Student: The target is small ribosomal subunit protein uS3c from Phaseolus angularis: MGQKINPLGFRLGTTQSHDSIWFAQPTKYSENIQEDKKIRDWIKNYIQKNRRISSGVEGIGEIKIQKRIDLIQVIIYMGFPKLLIEGKPQKIEELQTNMHKKLNCVNRKLNIAIVKVTNAYKHPNILAEFIAGQLKNRVSFRKAMKKAIELTEQAGTKGVQVQIAGRIDGKEIARVEWIREGRVPLQTIRAKIEYCCYTVRTIYGVLGIKVWIFSK

The starting design is an 85-residue minibinder: GDDDFFGDDEVSYAMVEMIVKFYAEELNFSPEQIRLLRRALRRLFRASKEERERLLRIFQKLLKKQGLTMRMKFGPKSFEIEIER

In silico complex, binder last:
């Protein structure tokens, strides 16, 4: 069973698998962890910069990395990969070339797989990015949360909880607003609850978005 | 072949298993659907450039009989996949 440990103890279990698989023992374990982080951060940043006309979507659900001495394979799970593949097919080659330059392992092959997520709004990372986009477009907190819940319900989730904390609608006093719909059995050890915490910077400070999704 | 996306190794099989597991959970696959997708991806990733389009059409038909629509695009060192019911 894959594990994502929540440092604040908000979840009693997770079904997430490892985000990286190394097919040979690394000679320098800390350097490989740092390399995986560089790859993930660079991909996230690149995709955010190159979403010129987003369909209002939808970032990266998950990045899996598979490594060997002579090969790095990256699997990017995306909700709507339109901006990277269908709109400009050369963007994948550009992403690969730029990432290869950023890595110090010039003798390794780099292969990229993009897997379209069938039900994008069942993934908390994508839902949190949607909420953040709504807030940056000055949609009220409650409208953004209700729209997010509607989208995830249409994707077939059994339950969702959304929480936004910070200076809500730019007001001086920080508050916490949340909405729960359906079943979110946070006290059930075997329940598959997926969680994301997302940070949004505003002119009034930082907002925290937390999303819990129960799909089964 | 010289144009295959992957070499024949553990990394190729692990990627196939990750993609199969992902869609099996997303779309609630039957065991037959799992076996068919796994076979399809393993064959496609090893296929030469000339064989790949033919094999893709064959496996798309077989998957369609199992209620699955698969779309793939291959680049020189990349691919995209989407599967839906």
């Amino acid at each position: 069973m894959g594990q994502k440990i929540n440092p604040l103890g908000f979840r009693l279990g997770t079904t997430q698998s490892h985000d990286s698989i190394w097919f040979a023992q690394p000679t320098k374990y800390s350097e490989n962890i740092q390399e995986d982080k560089k790859i993930r951060d660079w991909i996230k940043n690149y995709i955010q910069k190159n979403r010129r006309i987003s369909s209002g979507v939808e970032g990266i659900g998950e990045i899996k990395i598979q490594k060997r001495i002579d090969l790095i394979q990256v699997i990017i799970y995306m909700g709507f990969p339109k901006l990277l593949i269908e709109g400009k097919p050369q963007k994948i080659e550009e992403l690969q070339t730029n990432m290869h330059k950023k890595l110090n392992c010039v003798n390794r092959k780099l292969n990229i797989a993009i897997v379209k997520v069938t039900n994008a709004y069942k993934h908390p990372n994508i839902l949190a990015e949607f909420i953040a986009g709504q807030l940056k477009n000055r949609v009220s907190f409650r409208k953004a949360m209700k729209k997010a819940i509607e989208l995830t319900e249409q994707a077939g989730t059994k339950g969702v909880q959304v929480q936004i904390a910070g200076r809500i609608d730019g007001k001086e006093i920080a508050r916490v607003e949340w909405i729960r719909e359906g079943r979110v059995p946070l006290q059930t050890i075997r329940a598959k609850i997926e969680y994301c915490c997302y940070t949004v910077r505003t002119i009034y400070g930082v907002l925290g978005i937390k999303v819990w999704i129960f799909s089964k | 072949g010289d144009d295959d996306f992957f070499g024949d190794d553990e990394v190729s099989y692990a990627m196939v298993e990750m993609i199969v597991k992902f869609y099996a959970e997303e779309l609630n696959f039957s065991p037959e659907q799992i076996r068919l997708l796994r076979r399809a991806l393993r064959r496609l990733f090893r296929a030469s450039k000339e064989e790949r389009e033919r094999l893709l059409r064959i496996f798309q038909k077989l998957l369609k009989k199992q209620g699955l629509t698969m779309r793939m695009k291959f680049g020189p060192k990349s691919f995209e996949i989407e599967i839906e019911r």

How does it sit?

Tutor: Its first helix lies across the target's sheet, with binder Val11, Met15, Met18 and Phe22 covering a stretch from target Phe23 to Val117. Binder Lys77, Phe79 and Ile81 pair backbone to backbone with the target strand from Ile112 to Lys116. All structures and outcomes here are computed predictions, with no binding measurements behind them.

Student: Binder Val11 touches target Phe23, Arg68, Leu71 and Gln73; Met15 touches Gln73, Ile75 and Ala113; Leu63 has no steady contact. Would Val11Leu, Met15Pro and Leu63Phe be a gain or a loss?

Tutor: Neither, as predicted, so the start stays. The binder relocates, however, putting Pro15 against target Leu186. Proline may distort the helix.

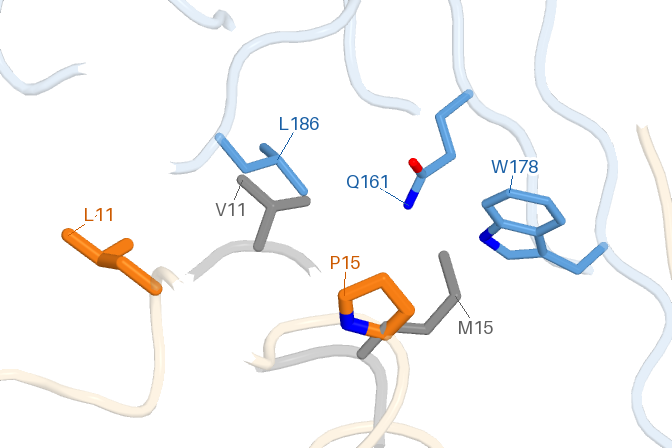
Met15Pro and Val11Leu near target Gln161, Trp178 and Leu186, old binder overlaid on the new pose, with old side chains gray, new ones orange and target residues blue. The close-ups each come from a single predicted structure, whose polar contacts are dashed; the text counts only contacts that most of the models share.

Student: Binder Phe22 rests on target Tyr77, Val115, Val117 and His123, Glu26 hydrogen-bonds to His123, Lys77 meets Gln96 and Ile112, and Asp9 is free. True or false: Asp9Glu, Phe22His, Glu26Gln and Lys77Ile together loosen binding.

Tutor: True, in the prediction, and no reliable placement emerges. Histidine may cover that largely nonpolar patch less well.

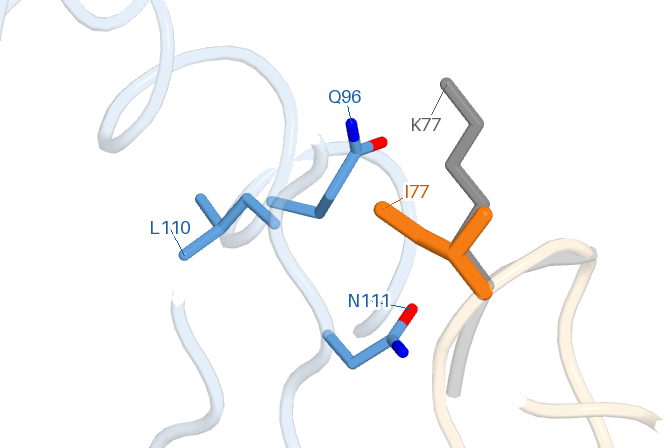
Lys77Ile with target Gln96, Leu110 and Asn111.

Student: Binder Val11 sits by target Leu71, while Tyr23 touches Val115 and hydrogen-bonds to the Lys116 backbone. Do Val11Ala and Tyr23Gln weaken binding?

Tutor: Probably, the prediction suggests. The binder moves, bringing Ala11 to target Gln161 and Trp212, and Gln23 to Val184 and Ile189. Less nonpolar surface may loosen the original seat.

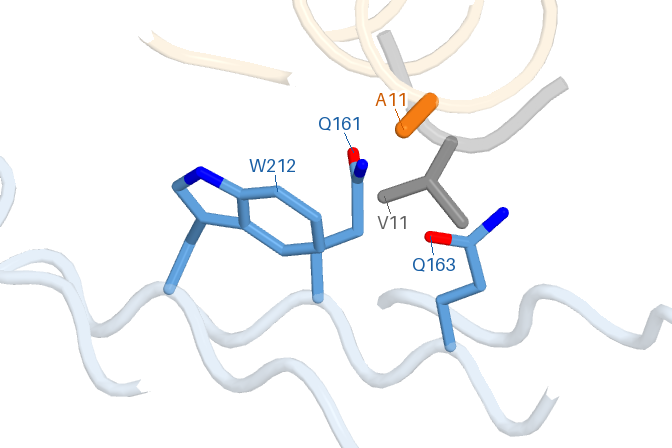
Val11Ala near target Gln161, Gln163 and Trp212, old binder overlaid on the new pose.

Student: Binder Met18 touches target Ile21, Lys64, Gln66 and Ile75, Phe22 covers Val115, Glu80 touches Ile85, and Pro31 is free. Is the variant with Met18Glu, Phe22Gln, Pro31Glu and Glu80Ser the better binder?

Tutor: No, it is predicted comparable, and the start remains. It settles elsewhere, with Glu18 forming a salt bridge to target Lys210 and Ser80 hydrogen-bonding to Glu177, perhaps offsetting the lost packing.

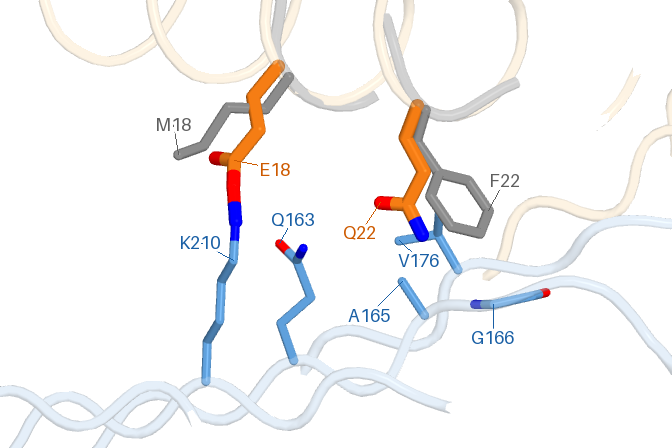
Phe22Gln and Met18Glu near target Gln163, Val176 and Lys210, old binder overlaid on the new pose.

Student: Binder Val11 meets target Leu71, Phe22 and Ile81 meet Val115, and Lys77 meets Gln96. What would you anticipate from Val11Leu, Phe22Tyr, Lys77Arg and Ile81Phe?

Tutor: Essentially no difference in predicted binding, so none is kept. Tyr22 hydrogen-bonds to the target's Thr118 backbone and Arg77 to Asn111, but binder Glu26 and Ile83 lose their hydrogen bonds. These effects may cancel.

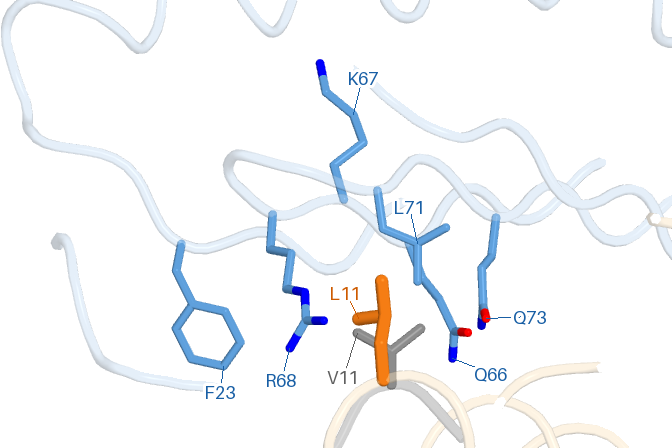
Val11Leu with target Gln66, Lys67, Leu71 and Gln73.

Student: Binder Met15 lies on target Gln73, Ile75 and Ala113, Glu26 bonds to His123, and Asp3 and Tyr13 lack steady partners. Is binding worse with Asp3Glu, Tyr13Asn, Met15Arg and Glu26Gln?

Tutor: No, it's predicted better, making this the best design so far. Arg15 hydrogen-bonds to target Gln73, and Gln26 keeps the His123 bond. Arginine's long chain and polar tip plausibly suit that glutamine, though no change is isolated.

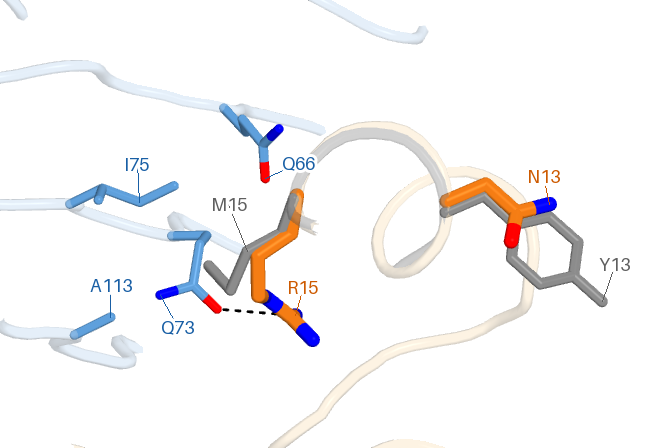
Met15Arg and Tyr13Asn with target Gln66, Gln73, Ile75 and Ala113.

Student: Binder Met18 now touches target Ile21, Lys64 and Gln66, while Ile19 and Phe22 share Val115. Would Met18Thr, Ile19Leu and Phe22Ile be a gain or a loss?

Tutor: A predicted loss. These residues end up around target Val176 and Trp178. Short, beta-branched threonine and isoleucine may fit both the helix and the original site poorly.

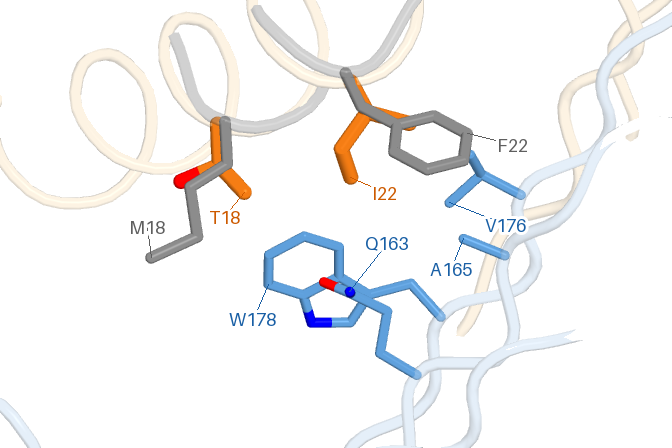
Phe22Ile and Met18Thr near target Val176 and Trp178, old binder overlaid on the new pose.

Student: Binder Ala14 contacts target Phe23 and Gln66, Phe22 the Tyr77 patch, and Lys77 Gln96 and Ile112. True or false: with Ala14Lys, Phe22Tyr and Lys77Arg, it binds less tightly.

Tutor: False; modelled binding is tighter, and all three carry forward. Lys14 lies against target Gln66, Tyr22 adds hydrogen bonds to His123 and the Thr118 backbone, and Arg77 bonds to Asn111 despite nearby Lys109. The last two changes brought no net gain alongside Val11Leu and Ile81Phe, so context seems to matter.

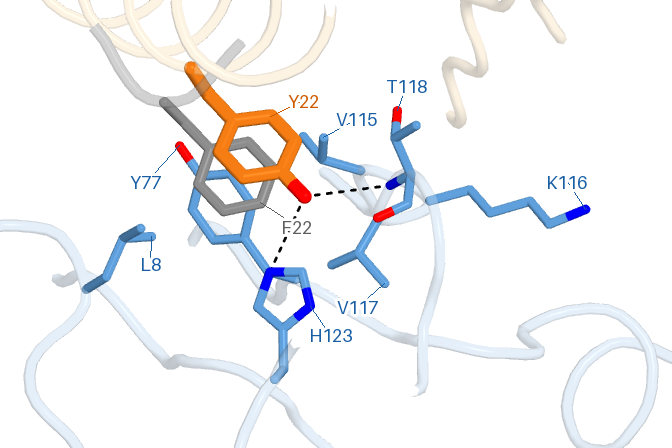
Phe22Tyr with target Tyr77, Val115, Val117, Thr118 and His123.

Student: Binder Met18 touches target Lys64, Gln66 and Ile75, Gln26 grazes Thr118 and His123, and Phe79 and Ile81 pair with the strand. Do Met18Thr, Gln26Met, Phe79Tyr and Ile81Trp make a better binder?

Tutor: No, it is predicted far worse, with no dependable placement. Bulkier side chains may disturb the strand pairing, while threonine shortens the helix's reach.

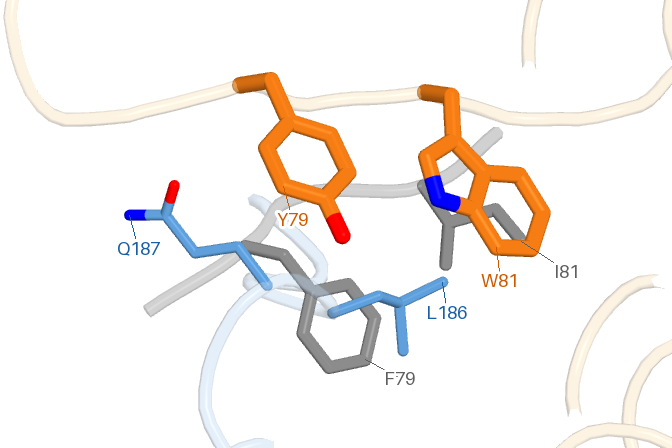
Phe79Tyr and Ile81Trp near target Leu186 and Gln187, old binder overlaid on the new pose.

Student: Binder Asp9 and Glu82 form salt bridges with target Arg68 and Lys116, while Lys14 meets Gln66 and Arg15 bonds to Gln73. What should Asp9Tyr, Lys14Asn, Arg15His and Glu82Tyr do?

Tutor: Predicted binding declines steeply, and the pose becomes uncertain. Removing the charges behind those salt bridges is a plausible cause.

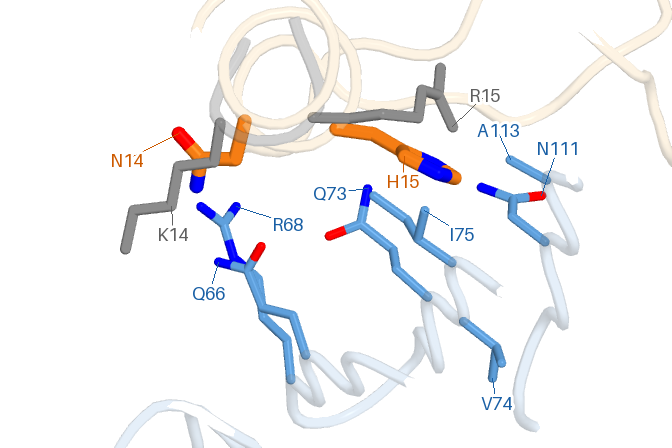
Arg15His and Lys14Asn with target Gln66, Arg68, Gln73 and Ile75.

Student: Binder Val11 touches target Leu71, Met18 Ile75, Ser78 Ile112, and Glu82 Lys116. Is the variant with Val11Thr, Met18Tyr, Ser78Tyr and Glu82Gln worse?

Tutor: Yes, predicted far worse, and it cannot be placed reliably. The tyrosines may crowd the interface, and glutamine cannot form a salt bridge.

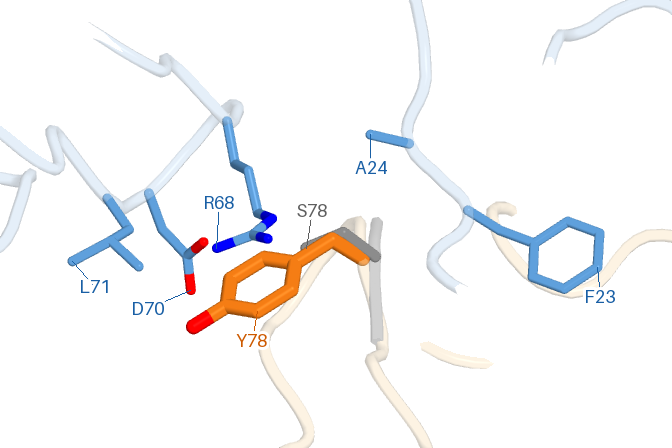
Ser78Tyr near target Phe23, Arg68 and Leu71, old binder overlaid on the new pose.

Student: Binder Lys14 meets target Gln66, Tyr22 bonds to Thr118 and His123, Gln26 brushes both, and Glu80 touches Ile114. Are Lys14Gln, Tyr22His, Gln26Glu and Glu80Ser a gain or a loss?

Tutor: A computed loss. The binder shifts, taking His22 to target Arg175 and Val176, and Glu26 to Arg167. Histidine may be too short to reproduce tyrosine's contacts.

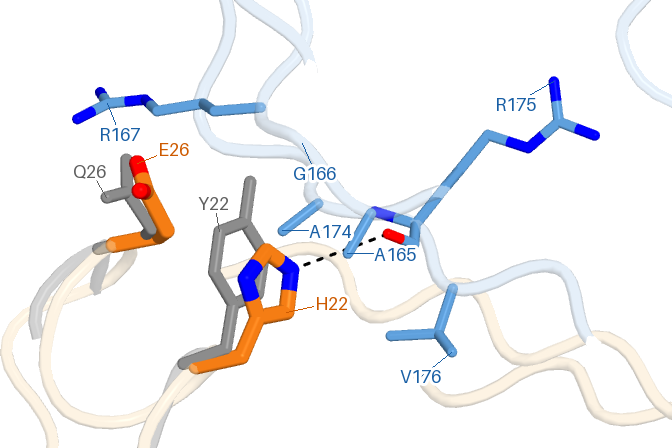
Tyr22His and Gln26Glu near target Arg167, Arg175 and Val176, old binder overlaid on the new pose.

Student: Take just binder Lys14, on target Gln66, and Tyr22, bonded to Thr118 and His123. True or false: Lys14Glu with Tyr22Phe binds less tightly.

Tutor: True, by a wide predicted margin, with no convincing pose. Losing the hydroxyl and reversing the charge may both matter, since earlier designs hold this site with Phe22.

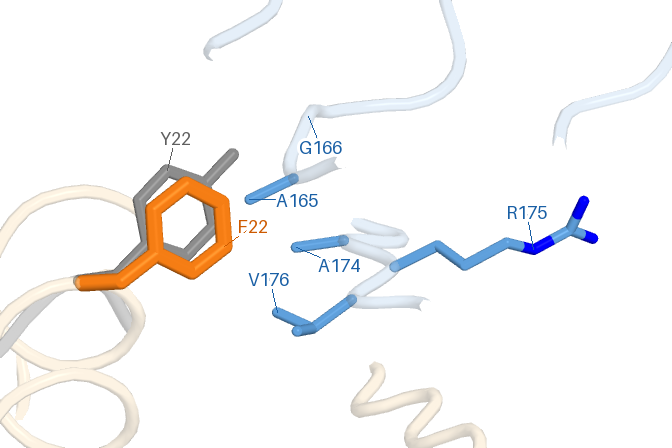
Tyr22Phe near target Ala165, Arg175 and Val176, old binder overlaid on the new pose.

Student: Binder Met18 lies on target Lys64, Gln66 and Ile75, and Arg77 bonds to Asn111 and Ile112. Do Met18Trp and Arg77Gln weaken binding?

Tutor: Yes, as modelled. Trp18 also reaches target Ile21 and Ile65, but Gln77 lacks the Asn111 bond and binder Arg15 leaves Gln73. The large ring may displace its neighbours.

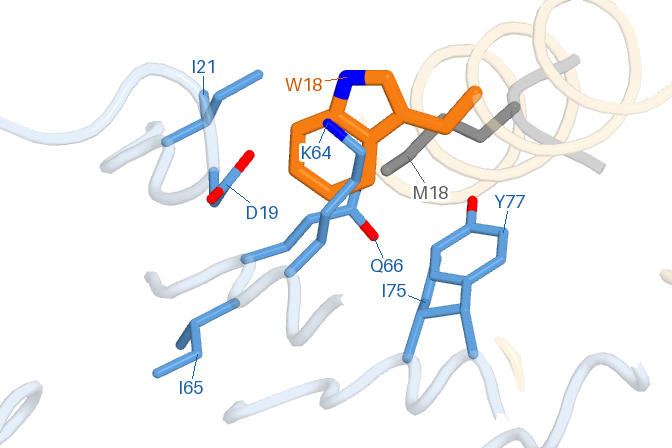
Met18Trp with target Ile21, Lys64, Ile65, Gln66 and Ile75.

Student: Binder Leu27 rests on target Thr118, and binder Lys73 has no steady partner. Do Leu27Gln and Lys73Glu give the better binder?

Tutor: Yes, predicted slightly better, and both are kept. Gln27 still touches target Thr118 and adds a hydrogen bond, so an amide may suit this polar edge. Binder Phe5 also gains contact with target Lys109 and Asn111.

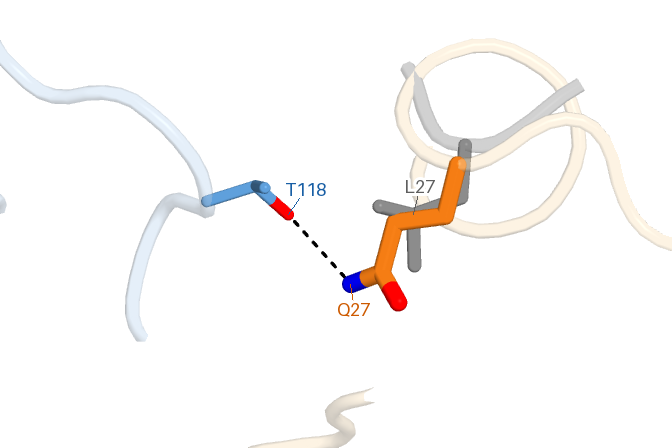
Leu27Gln with target Thr118.

Student: With binder Gln27 bonded to target Thr118 and Glu80 against Ile114, what would you expect from Gln27Leu and Glu80Ser?

Tutor: Essentially unchanged predicted binding, so neither is adopted. Leu27 and Ser80 touch the same partners. The Gln27 hydrogen bond seems dispensable, leaving the previous gain without a clear explanation.

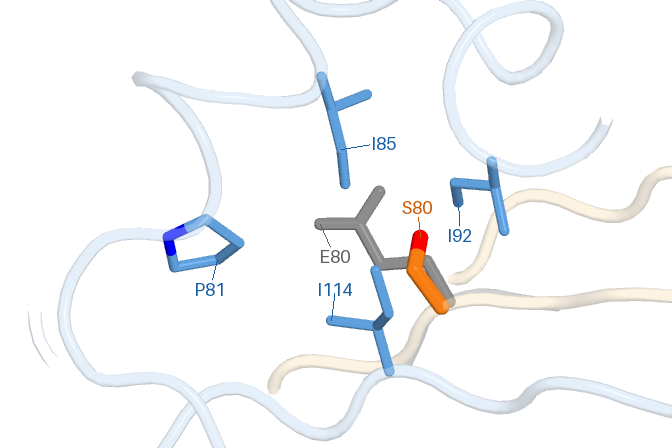
Glu80Ser with target Pro81, Ile85, Ile92 and Ile114.

Student: Binder Lys14 now touches target Ile21, Phe23 and Gln66, Pro76 meets Glu93, and Ile81 covers Val115. Is binding worse with Lys14Glu, Pro76Phe and Ile81Leu?

Tutor: Yes, predicted worse. Phe76 and Leu81 retain their partners. Glu14 forms a salt bridge with target Arg68, but binder Asp9 loses its own. Other salt bridges appear too, so the contacts don't readily explain the decline.

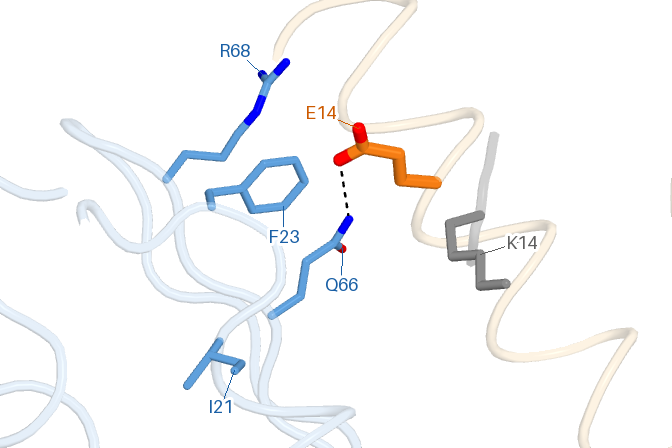
Lys14Glu with target Ile21, Phe23, Gln66 and Arg68.

Student: Binder Phe5 contacts target Lys109 and Asn111, Arg15 bonds to Gln73, and Glu25 is free. Would Phe5Tyr, Arg15Tyr and Glu25Gln be a gain or a loss?

Tutor: A predicted loss. Tyr5 and Tyr15 hydrogen-bond to the target backbone at Ile112 and Asn111, but the Gln73 bond goes, and binder Glu10 and Val11 leave target Phe23. The helix may sit less snugly.

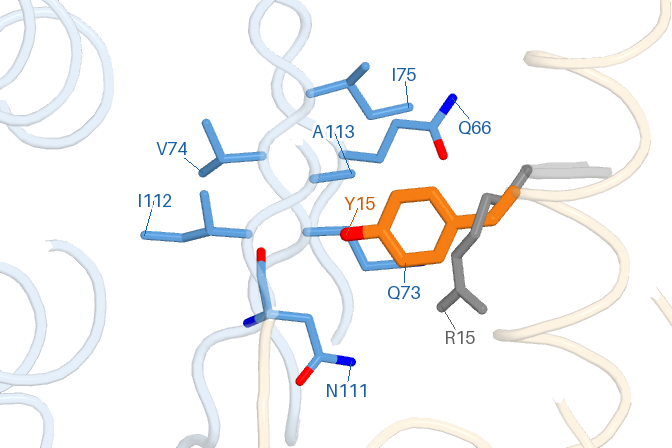
Arg15Tyr with target Gln73, Ile75, Asn111 and Ala113.

Student: Which design comes out best overall?

Tutor: The one carrying Asp3Glu, Tyr13Asn, Ala14Lys, Met15Arg, Phe22Tyr, Glu26Gln, Leu27Gln, Lys73Glu and Lys77Arg. It is predicted to bind far better than the start, with moderate confidence in its interface. Its sequence is: GDEDFFGDDEVSNKRVEMIVKYYAEQQNFSPEQIRLLRRALRRLFRASKEERERLLRIFQKLLKKQGLTMRMEFGPRSFEIEIER

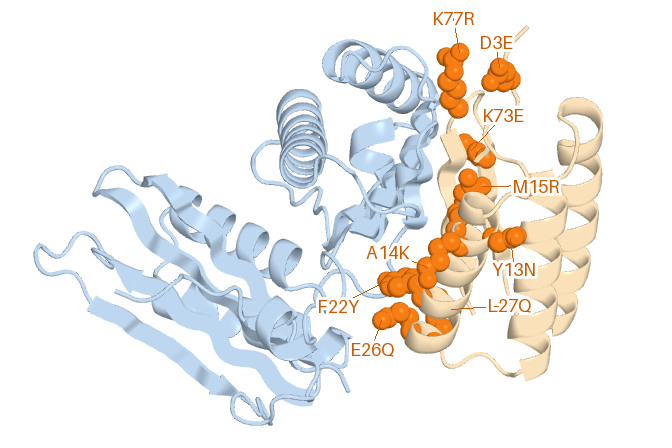
The whole final complex, target pale blue and binder pale orange, with side chains that differ from the start as orange spheres.

Student: What does this target want from a binder?

Tutor: The predictions favor a strand paired with target Ile112 to Lys116, beside a helix covering the sheet. Binder Arg77, Phe79 and Ile81 supply the pairing, while Val11, Met18, Ile19 and Tyr23 supply nonpolar packing.

They also favor side chains that both pack and hydrogen-bond: binder Arg15 at target Gln73, and Tyr22 between target Tyr77 and Thr118. A long lysine at binder position 14 and acids at 9 and 82, facing target Arg68 and Lys116, complete the interface. Binder positions 27 and 80 look tolerant.

They disfavor variants with threonine or large rings at binder position 18, histidine or isoleucine at 22, glutamate at 14, or replacements for Arg15 or Glu82. Because the changes come in groups, each of these preferences remains an inference.